Biochemist: One arginine stands out on this target, a helix-turn-helix motif protein from Azonexaceae: it is a charged side chain on a helix, with leucines and small residues around it. The binder is an antibody Fv with a heavy chain (HC) and a light chain (LC), and each chain is numbered sequentially.

Target sequence: MPSALTCLARNASHSSLSGLRRLLGLSQAALAGRLGVSQPHVAQLESQADMHLGTLRRHIAALGGELELVVRFPDQRIEIVLPDNNTPHPPH

Starting binder, HC then LC: VH: QVQLVESGGVVVQPGGSLRLSCAASGFTFSDAWMHWVRQAPGKGLEWVSLIIPRIGITHYSDSVKGRFTISRDNSKNSLYLQMNSLRTEDTALYYCAKHSVGDDVEYDSFAWGQGTLVTVSS VL: QSVLTQPPSASGTPGQRVTISCSGSSANVDVLGVNWYQHLPGTAPKLLIYSNNQRPSGVPDRFSGSKSGTSASLAISGLQSEDEADYYCAAKYSGRPYVFGGGTKLTVL

Folding the sequences together gives this model.
């Protein structure tokens, strides 16, 4: 079964954040409400070529998903687990 | 203008099955994120299930996974909750809810129905 | 997974300020923040605060919300007798089941 990322890459209308939002039946205004921002701010985020991982994680969470970060080597895939922004203990 | 009317709540025995319905109007149902939320007597609100439109992603609370199934019929503007293997702790007022009150509203809220009472007792 | 913990009751006298707390975890309170609902008997829950501190149109400005780390707080200033109700915090969709707190019964003395 193809991954969600592979499916998005095969469908041009669903290869972007705006395409994913529309695939899930969600208007920019409704997504803005979930994120606590304005609709123009959502439009700006959807058009950015570059954004912070925390912003992307929040965006995907508001779309009902969970962001996973995976590095693919020729014969392996390794999931990267990033530190939690709200971790009470710093890493050593 | 959003209207949600739940129905189907009755008294059933433990181990039984029941299907709840929610009739929707005043919005584009086929694009709506729909939830079931319940409140047991003397208890707080408990989220039960979510169906995300179009590709049909569903989510369930741990307390109902494997026993309850959320579904929708866009041609009838209706949301359903099929409840199997009912337990006494499933006794509650069950609300149907639309995520985001209106399609063009920039704040996060639910539009709620009035609820339908399910009683699971011997 | 995360239980949102609220005090079971709170009280105040008319004109005073009351604060209701909501404790969660980084998995729910810190991702999309916290909504607050007022629930009057026989009615549907009403949204008071979304995204930690934002107030929808029609909600009086004496209701305010805040968040610090994994804790959120609802403050009601200028307390009125009609504020007697149940109050719930809720974590918005965070990739996990939507979660409500256990609720706080506010009594106006």
């Amino acid at each position: 079964m193809p991954s969600a990322l592979t499916c998005l890459a095969r469908n041009a209308s669903h290869s972007s954040l705006s395409g994913l939002r529309r695939l899930l039946g969600l208007s920019q205004a409704a997504l803005a409400g979930r994120l606590g921002v304005s609709q123009p701010h959502v439009a700006q985020l959807e058009s950015q070529a570059d954004m912070h991982l925390g912003t992307l994680r929040r965006h995907i969470a508001a779309l009902g998903g969970e962001l996973e970060l995976v590095v693919r080597f020729p014969d392996q895939r390794i999931e990267i687990v990033l530190p939690d922004n709200n971790t009470p203990h710093p890493p050593h | 203008q959003v209207q949600l009317v739940e129905s189907g709540g009755v008294v059933v025995q433990p181990g039984g099955s029941l299907r709840l319905s929610c009739a929707a109007s005043g919005f584009t149902f086929s694009d709506a994120w729909m939830h079931w939320v319940r409140q047991a007597p003397g208890k707080g609100l408990e989220w039960v299930s979510l169906i995300i439109p179009r590709i049909g992603i569903t989510h369930y609370s741990d307390s109902v996974k494997g026993r309850f199934t959320i579904s929708r019929d866009n041609s009838k503007n209706s949301l359903y909750l099929q409840m199997n293997s009912l337990r006494t702790e499933d006794t509650a007022l069950y609300y149907c809810a639309k995520h985001s009150v209106g399609d063009d509203v920039e704040y996060d809220s639910f539009a709620w129905g009035q609820g339908t009472l399910v009683t699971v007792s011997s | 997974q995360s239980v949102l913990t609220q005090p079971p009751s709170a009280s105040g006298t008319p004109g005073q300020r009351v604060t209701i707390s909501c404790s969660g975890s980084s998995a729910n309170v810190d991702v999309l923040g916290v909504n607050w609902y007022q629930h009057l008997p026989g009615t549907a829950p009403k949204l008071l605060i979304y995204s930690n501190n934002q107030r929808p149109s029609g909600v009086p400005d004496r209701f305010s919300g805040s968040k610090s780390g994994t804790s959120a707080s609802l403050a009601i200033s200028g307390l009125q007798s009609e504020d007697e109700a149940d109050y719930y915090c809720a974590a918005k969709y965070s990739g996990r089941p939507y979660v409500f707190g256990g609720g706080t019964k506010l009594t106006v003395l």

That arginine is target Arg34. What meets it at the start?

Structural biologist: Trp33 in CDR-H1, along with His99 and Asp108 in CDR-H3, touches its side chain, and Lys92 in CDR-L3 hydrogen-bonds to its backbone. Every structure and every change in binding we discuss is a model's calculation, not an observation.

Biochemist: Take HC R54D in CDR-H2, with LC D30N in CDR-L1 and Q54A in CDR-L2. How does that mutant do?

Structural biologist: It falls far behind the starting design in the prediction, so none of it is kept. HC Arg54 originally hydrogen-bonds to the backbone of target Arg22 and touches Leu23 and Gly25. LC Asp30 has no lasting contact, and Gln54 only grazes Gly36. The mutant's own contacts can't be modelled reliably. Aspartate is shorter and reverses the charge, which probably costs the Arg22 bond, though the three mutations aren't separated.

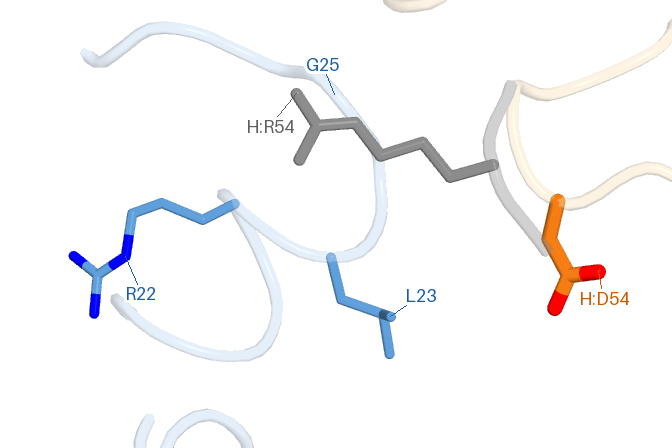
HC R54D near target Arg22, Leu23 and Gly25, with the old side chain gray, the new one orange and the target blue. These views use one predicted model apiece and draw its polar contacts as dashes; some don't hold up in repeat predictions, and the text doesn't count them.

Biochemist: Next, HC I52F in CDR-H2 with LC D30Y and L32Y in CDR-L1?

Structural biologist: Strongly disfavored by the calculation; the starting design remains the running best. HC Ile52 rests against target Leu24, and LC Leu32 against Ala61 and Ala62. No trustworthy placement emerges for the replacements. Bulky aromatic rings may not fit where smaller greasy side chains sat, but which mutation does the damage is unknown.

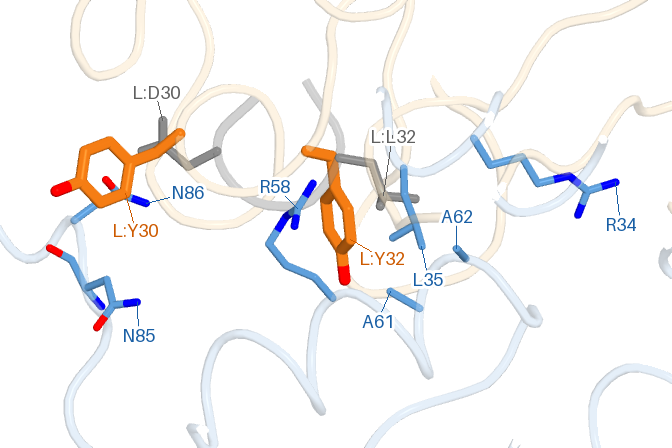
LC L32Y and D30Y near target Arg34, Leu35, Arg58, Ala61, Ala62, Asn85 and Asn86.

Biochemist: And HC H99E plus V101T, both in CDR-H3, with LC S94V in CDR-L3?

Structural biologist: Predicted binding is essentially unchanged, and the mutant isn't carried forward. Yet the contacts look richer. HC Glu99 forms a salt bridge with target Arg34, where His99 merely touched it. Thr101 now meets Leu26, and its backbone hydrogen-bonds with Ser27. LC Val94 reaches Glu66. One possible offset is LC Lys92, which now lies close to Arg34 with the same charge.

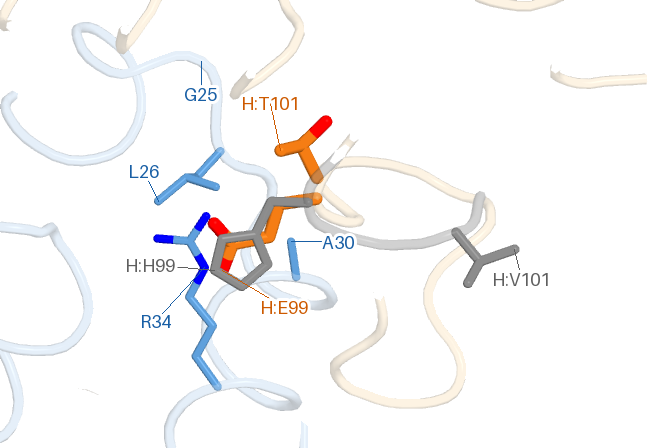
HC V101T and H99E near target Gly25, Leu26, Ala30 and Arg34.

Biochemist: What of HC D31F in CDR-H1 and D103N in CDR-H3, with LC Q54L in CDR-L2 and G95N in CDR-L3?

Structural biologist: That mutant comes out far behind, and the running best stands. HC Asp103 uses its backbone to hydrogen-bond to target Ser27, a bond that a new side chain needn't break. HC Asp31, LC Gln54 and LC Gly95 make only glancing contacts, with Gly25, Gly36 and Gly65. Those contacts don't explain so large a drop, and the new ones are too uncertain to read.

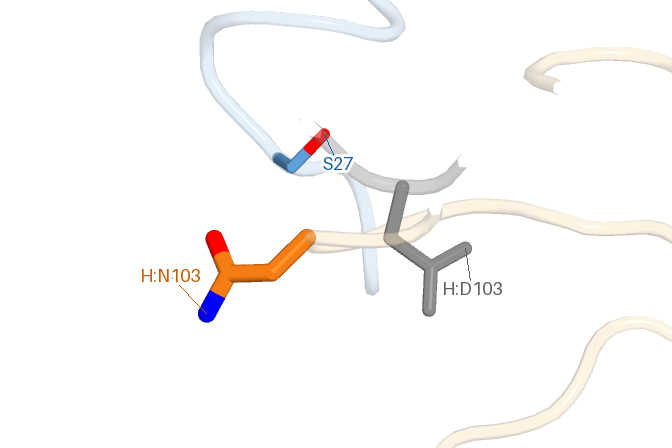
HC D103N near target Ser27.

Biochemist: Then HC W33M in CDR-H1 with Y107L in CDR-H3?

Structural biologist: Predicted binding is sharply reduced, so Trp33 and Tyr107 stay. The Trp33 side chain hydrogen-bonds to the backbone of target Leu24 and covers Leu26, Arg34, Leu63 and Gly64, while Tyr107 just brushes Gly33. Methionine is greasy but lacks the broad aromatic surface and the hydrogen bond, a likely reason for the loss, although Y107L came along too.

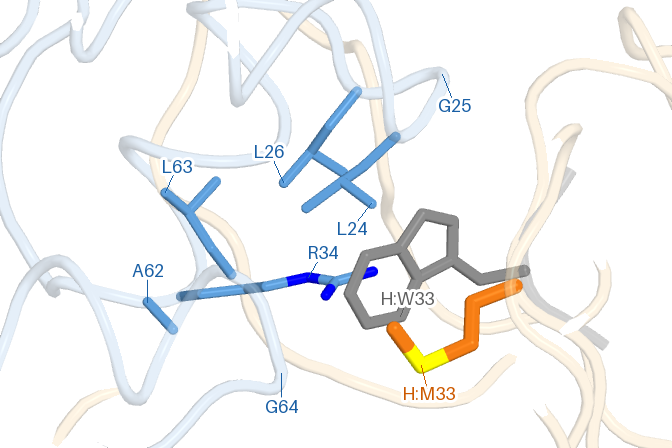
HC W33M near target Leu24, Gly25, Leu26, Arg34, Ala62, Leu63 and Gly64.

Biochemist: Consider three HC mutations: R54Q in CDR-H2, with S100D and E106F in CDR-H3.

Structural biologist: Far worse in the prediction, and not kept. Arg54 again stands to lose its bond to the backbone of target Arg22. Glutamine stays polar but is shorter and uncharged, perhaps too little to replace arginine. Glu106 also gives up a side-chain hydrogen bond to the backbone of Gln39, so the blame can't be assigned. Ser100 had only slight contact with Ala30 and Arg34.

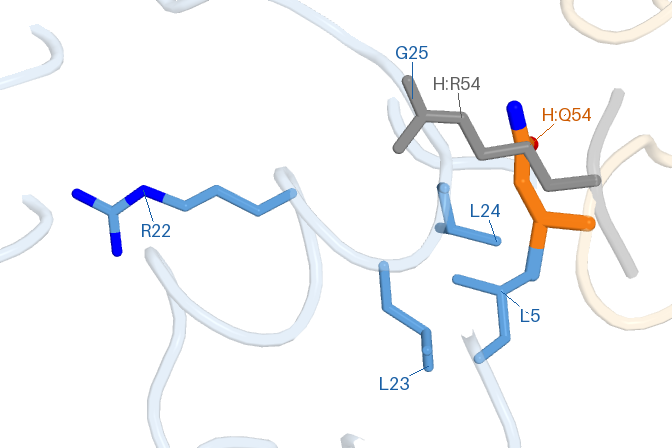
HC R54Q near target Leu5, Arg22, Leu23, Leu24 and Gly25.

Biochemist: In CDR-L3, LC K92F plus G95S?

Structural biologist: This mutant is disfavored, plainly though less severely than most so far, and the running best is still the starting design. Lys92 hydrogen-bonds to the backbone of target Arg34, which phenylalanine's side chain can't do. Gly95 barely meets Gly65. Whether the missing bond, the bulky ring or G95S matters most, the contacts don't say.

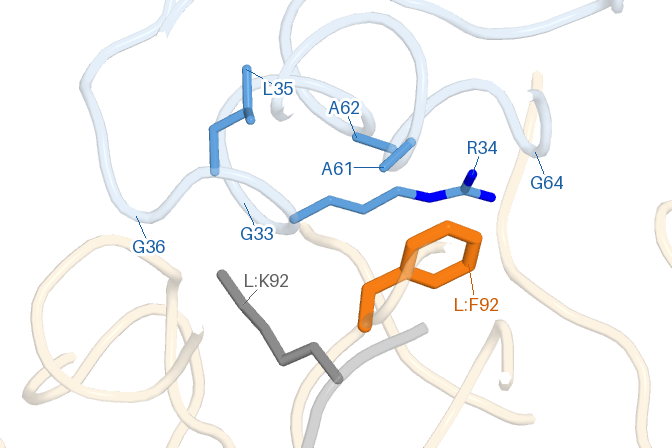
LC K92F near target Gly33, Arg34, Leu35, Gly36, Ala61, Ala62 and Gly64.

Biochemist: HC H99E again, this time with LC K92P?

Structural biologist: It comes out ahead in the prediction, and both mutations enter the running best. HC Glu99 makes its salt bridge with target Arg34, and the backbone of HC Gly102 gains a hydrogen bond to Ser27. On the debit side, LC Pro92 lacks the lysine's bond to the Arg34 backbone, and HC Asp108 loses touch with Arg34. The net charge change probably suits a positive arginine: a negative group arrives and a positive one leaves. The two effects remain unseparated.

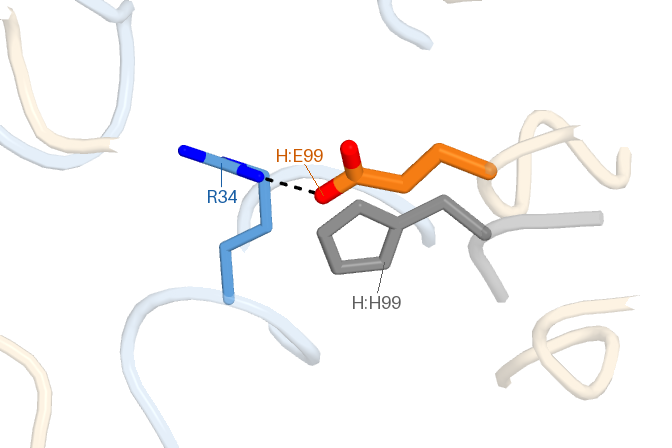
HC H99E near target Arg34.

Biochemist: From that new background, HC D31E in CDR-H1 and R54E in CDR-H2?

Structural biologist: A large predicted loss, so neither is retained. Asp31 only skims target Gly25, whereas Arg54 still holds the Arg22 backbone and touches Leu23 and Gly25. Glutamate can't supply arginine's positive charge or full length, which may be why it serves poorly here. No dependable new contacts are modelled, and D31E can't be excluded as a contributor.

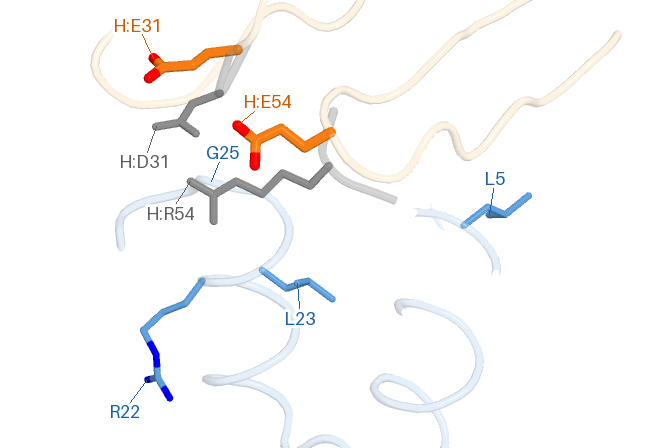
HC R54E and D31E near target Leu5, Arg22, Leu23 and Gly25.

Biochemist: How about HC I55G in CDR-H2, with LC V31T in CDR-L1 and S94N and G95S in CDR-L3?

Structural biologist: The calculation puts it far behind; the running best is unaltered. HC Ile55 covers target Leu23 and Leu24, and glycine has no side chain to do so, a plausible part of the loss. The LC changes touch other contacts: Val31 and Gly95 bond through their backbones to Arg58 and Gly64, and Ser94 lies against Ala61. The contributions can't be divided.

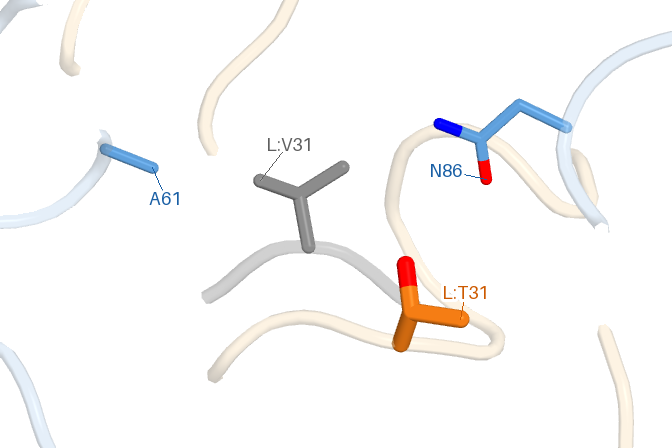
LC V31T near target Ala61 and Asn86.

Biochemist: HC I55L in CDR-H2, V101T and Y107E in CDR-H3, and LC S94V in CDR-L3?

Structural biologist: Predicted binding is improved, and all four join the running best. The binder shifts on the target. HC Leu55 now only skims Leu24, Glu107 drops Tyr107's contact with Gly33, and Arg54 leaves Gly25. In return, Thr101 meets Leu26 and its backbone hydrogen-bonds with Ser27, while LC Val94 covers Arg57, Arg58 and Ala61. These gains may outweigh the losses, but no single mutation earns the credit.

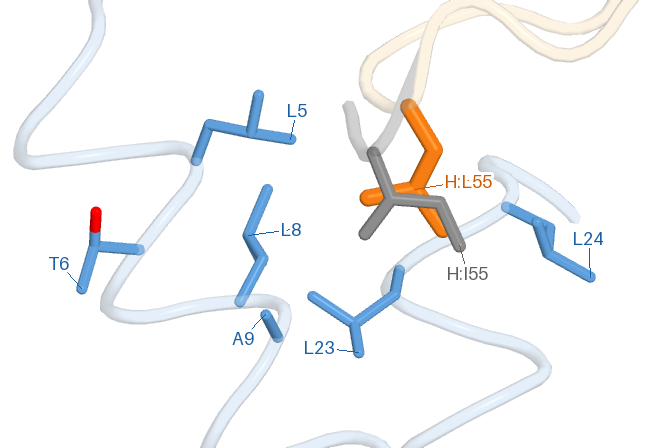
HC I55L near target Leu5, Thr6, Leu8, Ala9, Leu23 and Leu24.

Biochemist: HC W33P in CDR-H1 and S100V in CDR-H3, with LC N28T in CDR-L1 and Y98W in CDR-L3?

Structural biologist: Heavily disfavored, and nothing is carried over. Trp33 is the substantial contact at stake, bonded to the target Leu24 backbone and lying against Leu26, Arg34 and Leu63. Proline is small and not aromatic, so it probably leaves much of that surface uncovered. HC Ser100, LC Asn28 and LC Tyr98 had only light contacts, but their share is unresolved.

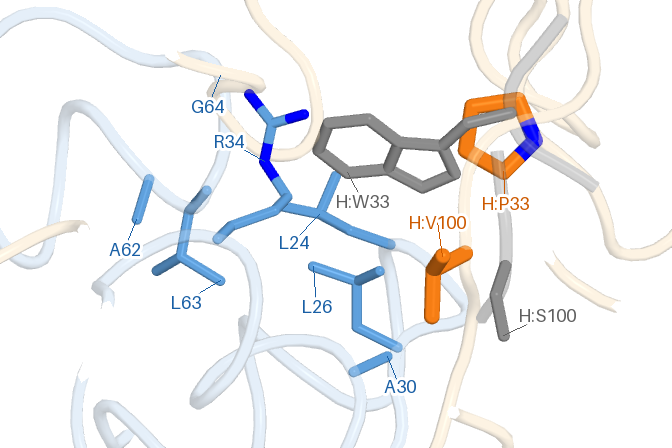
HC W33P and S100V near target Leu24, Leu26, Ala30, Arg34, Ala62, Leu63 and Gly64.

Biochemist: HC R54S in CDR-H2, with LC V29W in CDR-L1 and Y98R in CDR-L3?

Structural biologist: It lands behind, by a plain rather than large margin, and is dropped. Here the new contacts are readable. HC Ser54 hydrogen-bonds to the backbone of target Leu23 instead of Arg22, and Ile52 loses Leu24. LC Trp29 covers Arg58, and LC Asp30 gains a salt bridge with Arg57. LC Arg98, however, sits near Arg34, where like charges should repel, perhaps offsetting those gains.

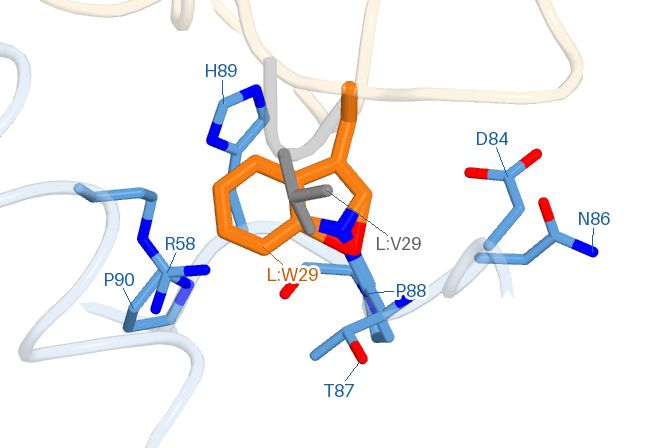
LC V29W near target Arg58, Asp84, Asn86, Thr87, Pro88, His89 and Pro90.

Biochemist: HC E106T in CDR-H3, with LC V29N in CDR-L1 and V94R in CDR-L3?

Structural biologist: This mutant is favored by the calculation and becomes the running best, with all three mutations kept. HC residue 106 has no steady contact before or after, and LC Asn29 only grazes target Arg58. LC Arg94 changes most: it hydrogen-bonds to Asn86 and touches Arg57, despite their matching charges. That new bond may outweigh the repulsion, though the mutations were not tried apart.

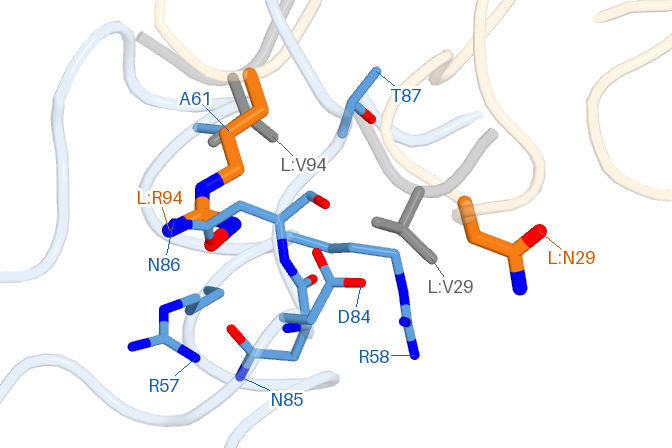
LC V94R and V29N near target Arg57, Arg58, Ala61, Asp84, Asn85, Asn86 and Thr87.

Biochemist: HC W33E in CDR-H1, with LC G33V in CDR-L1, S51L in CDR-L2 and G95R in CDR-L3?

Structural biologist: Predicted binding drops steeply, and the running best holds. Glutamate could in principle attract target Arg34, but it gives up Trp33's aromatic surface against Leu26 and Leu63, likely a poor trade. LC Gly33 also matters to the picture, pairing backbone to backbone with Arg34 and Leu35, and LC Ser51 touches target Gly33. The cause stays shared.

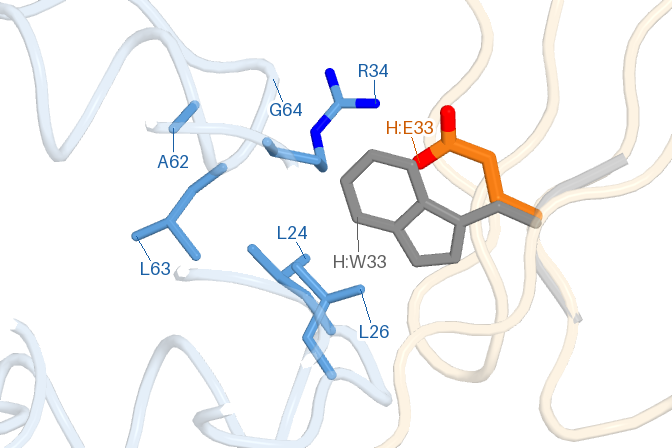
HC W33E near target Leu24, Leu26, Arg34, Ala62, Leu63 and Gly64.

Biochemist: Which design is the overall best, then?

Structural biologist: The one carrying HC I55L, H99E, V101T, E106T and Y107E with LC V29N, K92P and S94R. Its predicted binding is far better than the starting design's.

Final binder, HC then LC: VH: QVQLVESGGVVVQPGGSLRLSCAASGFTFSDAWMHWVRQAPGKGLEWVSLIIPRLGITHYSDSVKGRFTISRDNSKNSLYLQMNSLRTEDTALYYCAKESTGDDVTEDSFAWGQGTLVTVSS VL: QSVLTQPPSASGTPGQRVTISCSGSSANNDVLGVNWYQHLPGTAPKLLIYSNNQRPSGVPDRFSGSKSGTSASLAISGLQSEDEADYYCAAPYRGRPYVFGGGTKLTVL

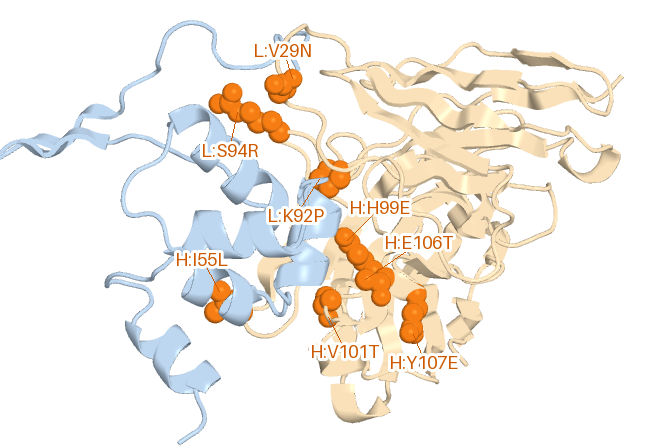
The whole final complex, with the target pale blue, the binder pale orange and the side chains that differ from the start as orange spheres.

Biochemist: What does this target want from a binder?

Structural biologist: The predictions favor a broad aromatic side chain at HC 33, over target Leu26, Arg34 and Leu63; methionine, proline and glutamate all came with large losses. They favor arginine at HC 54, bonded to the Arg22 backbone: Asp, Gln, Glu and Ser all accompanied losses. Since every one of those mutants carried other mutations, both lessons are strong hints, not proof.

At HC 55, a greasy leucine is tolerated where glycine coincided with a steep loss. At HC 99, an acid suits Arg34, most clearly once LC Lys92 is gone. HC Thr101 fits beside Leu26 and Ser27, and LC Arg94 can reach Asn86, though neither is isolated. The cautions are to avoid adding positive charge beside Arg34, and to be wary of bulk at HC 52 and LC 32, each on thinner evidence.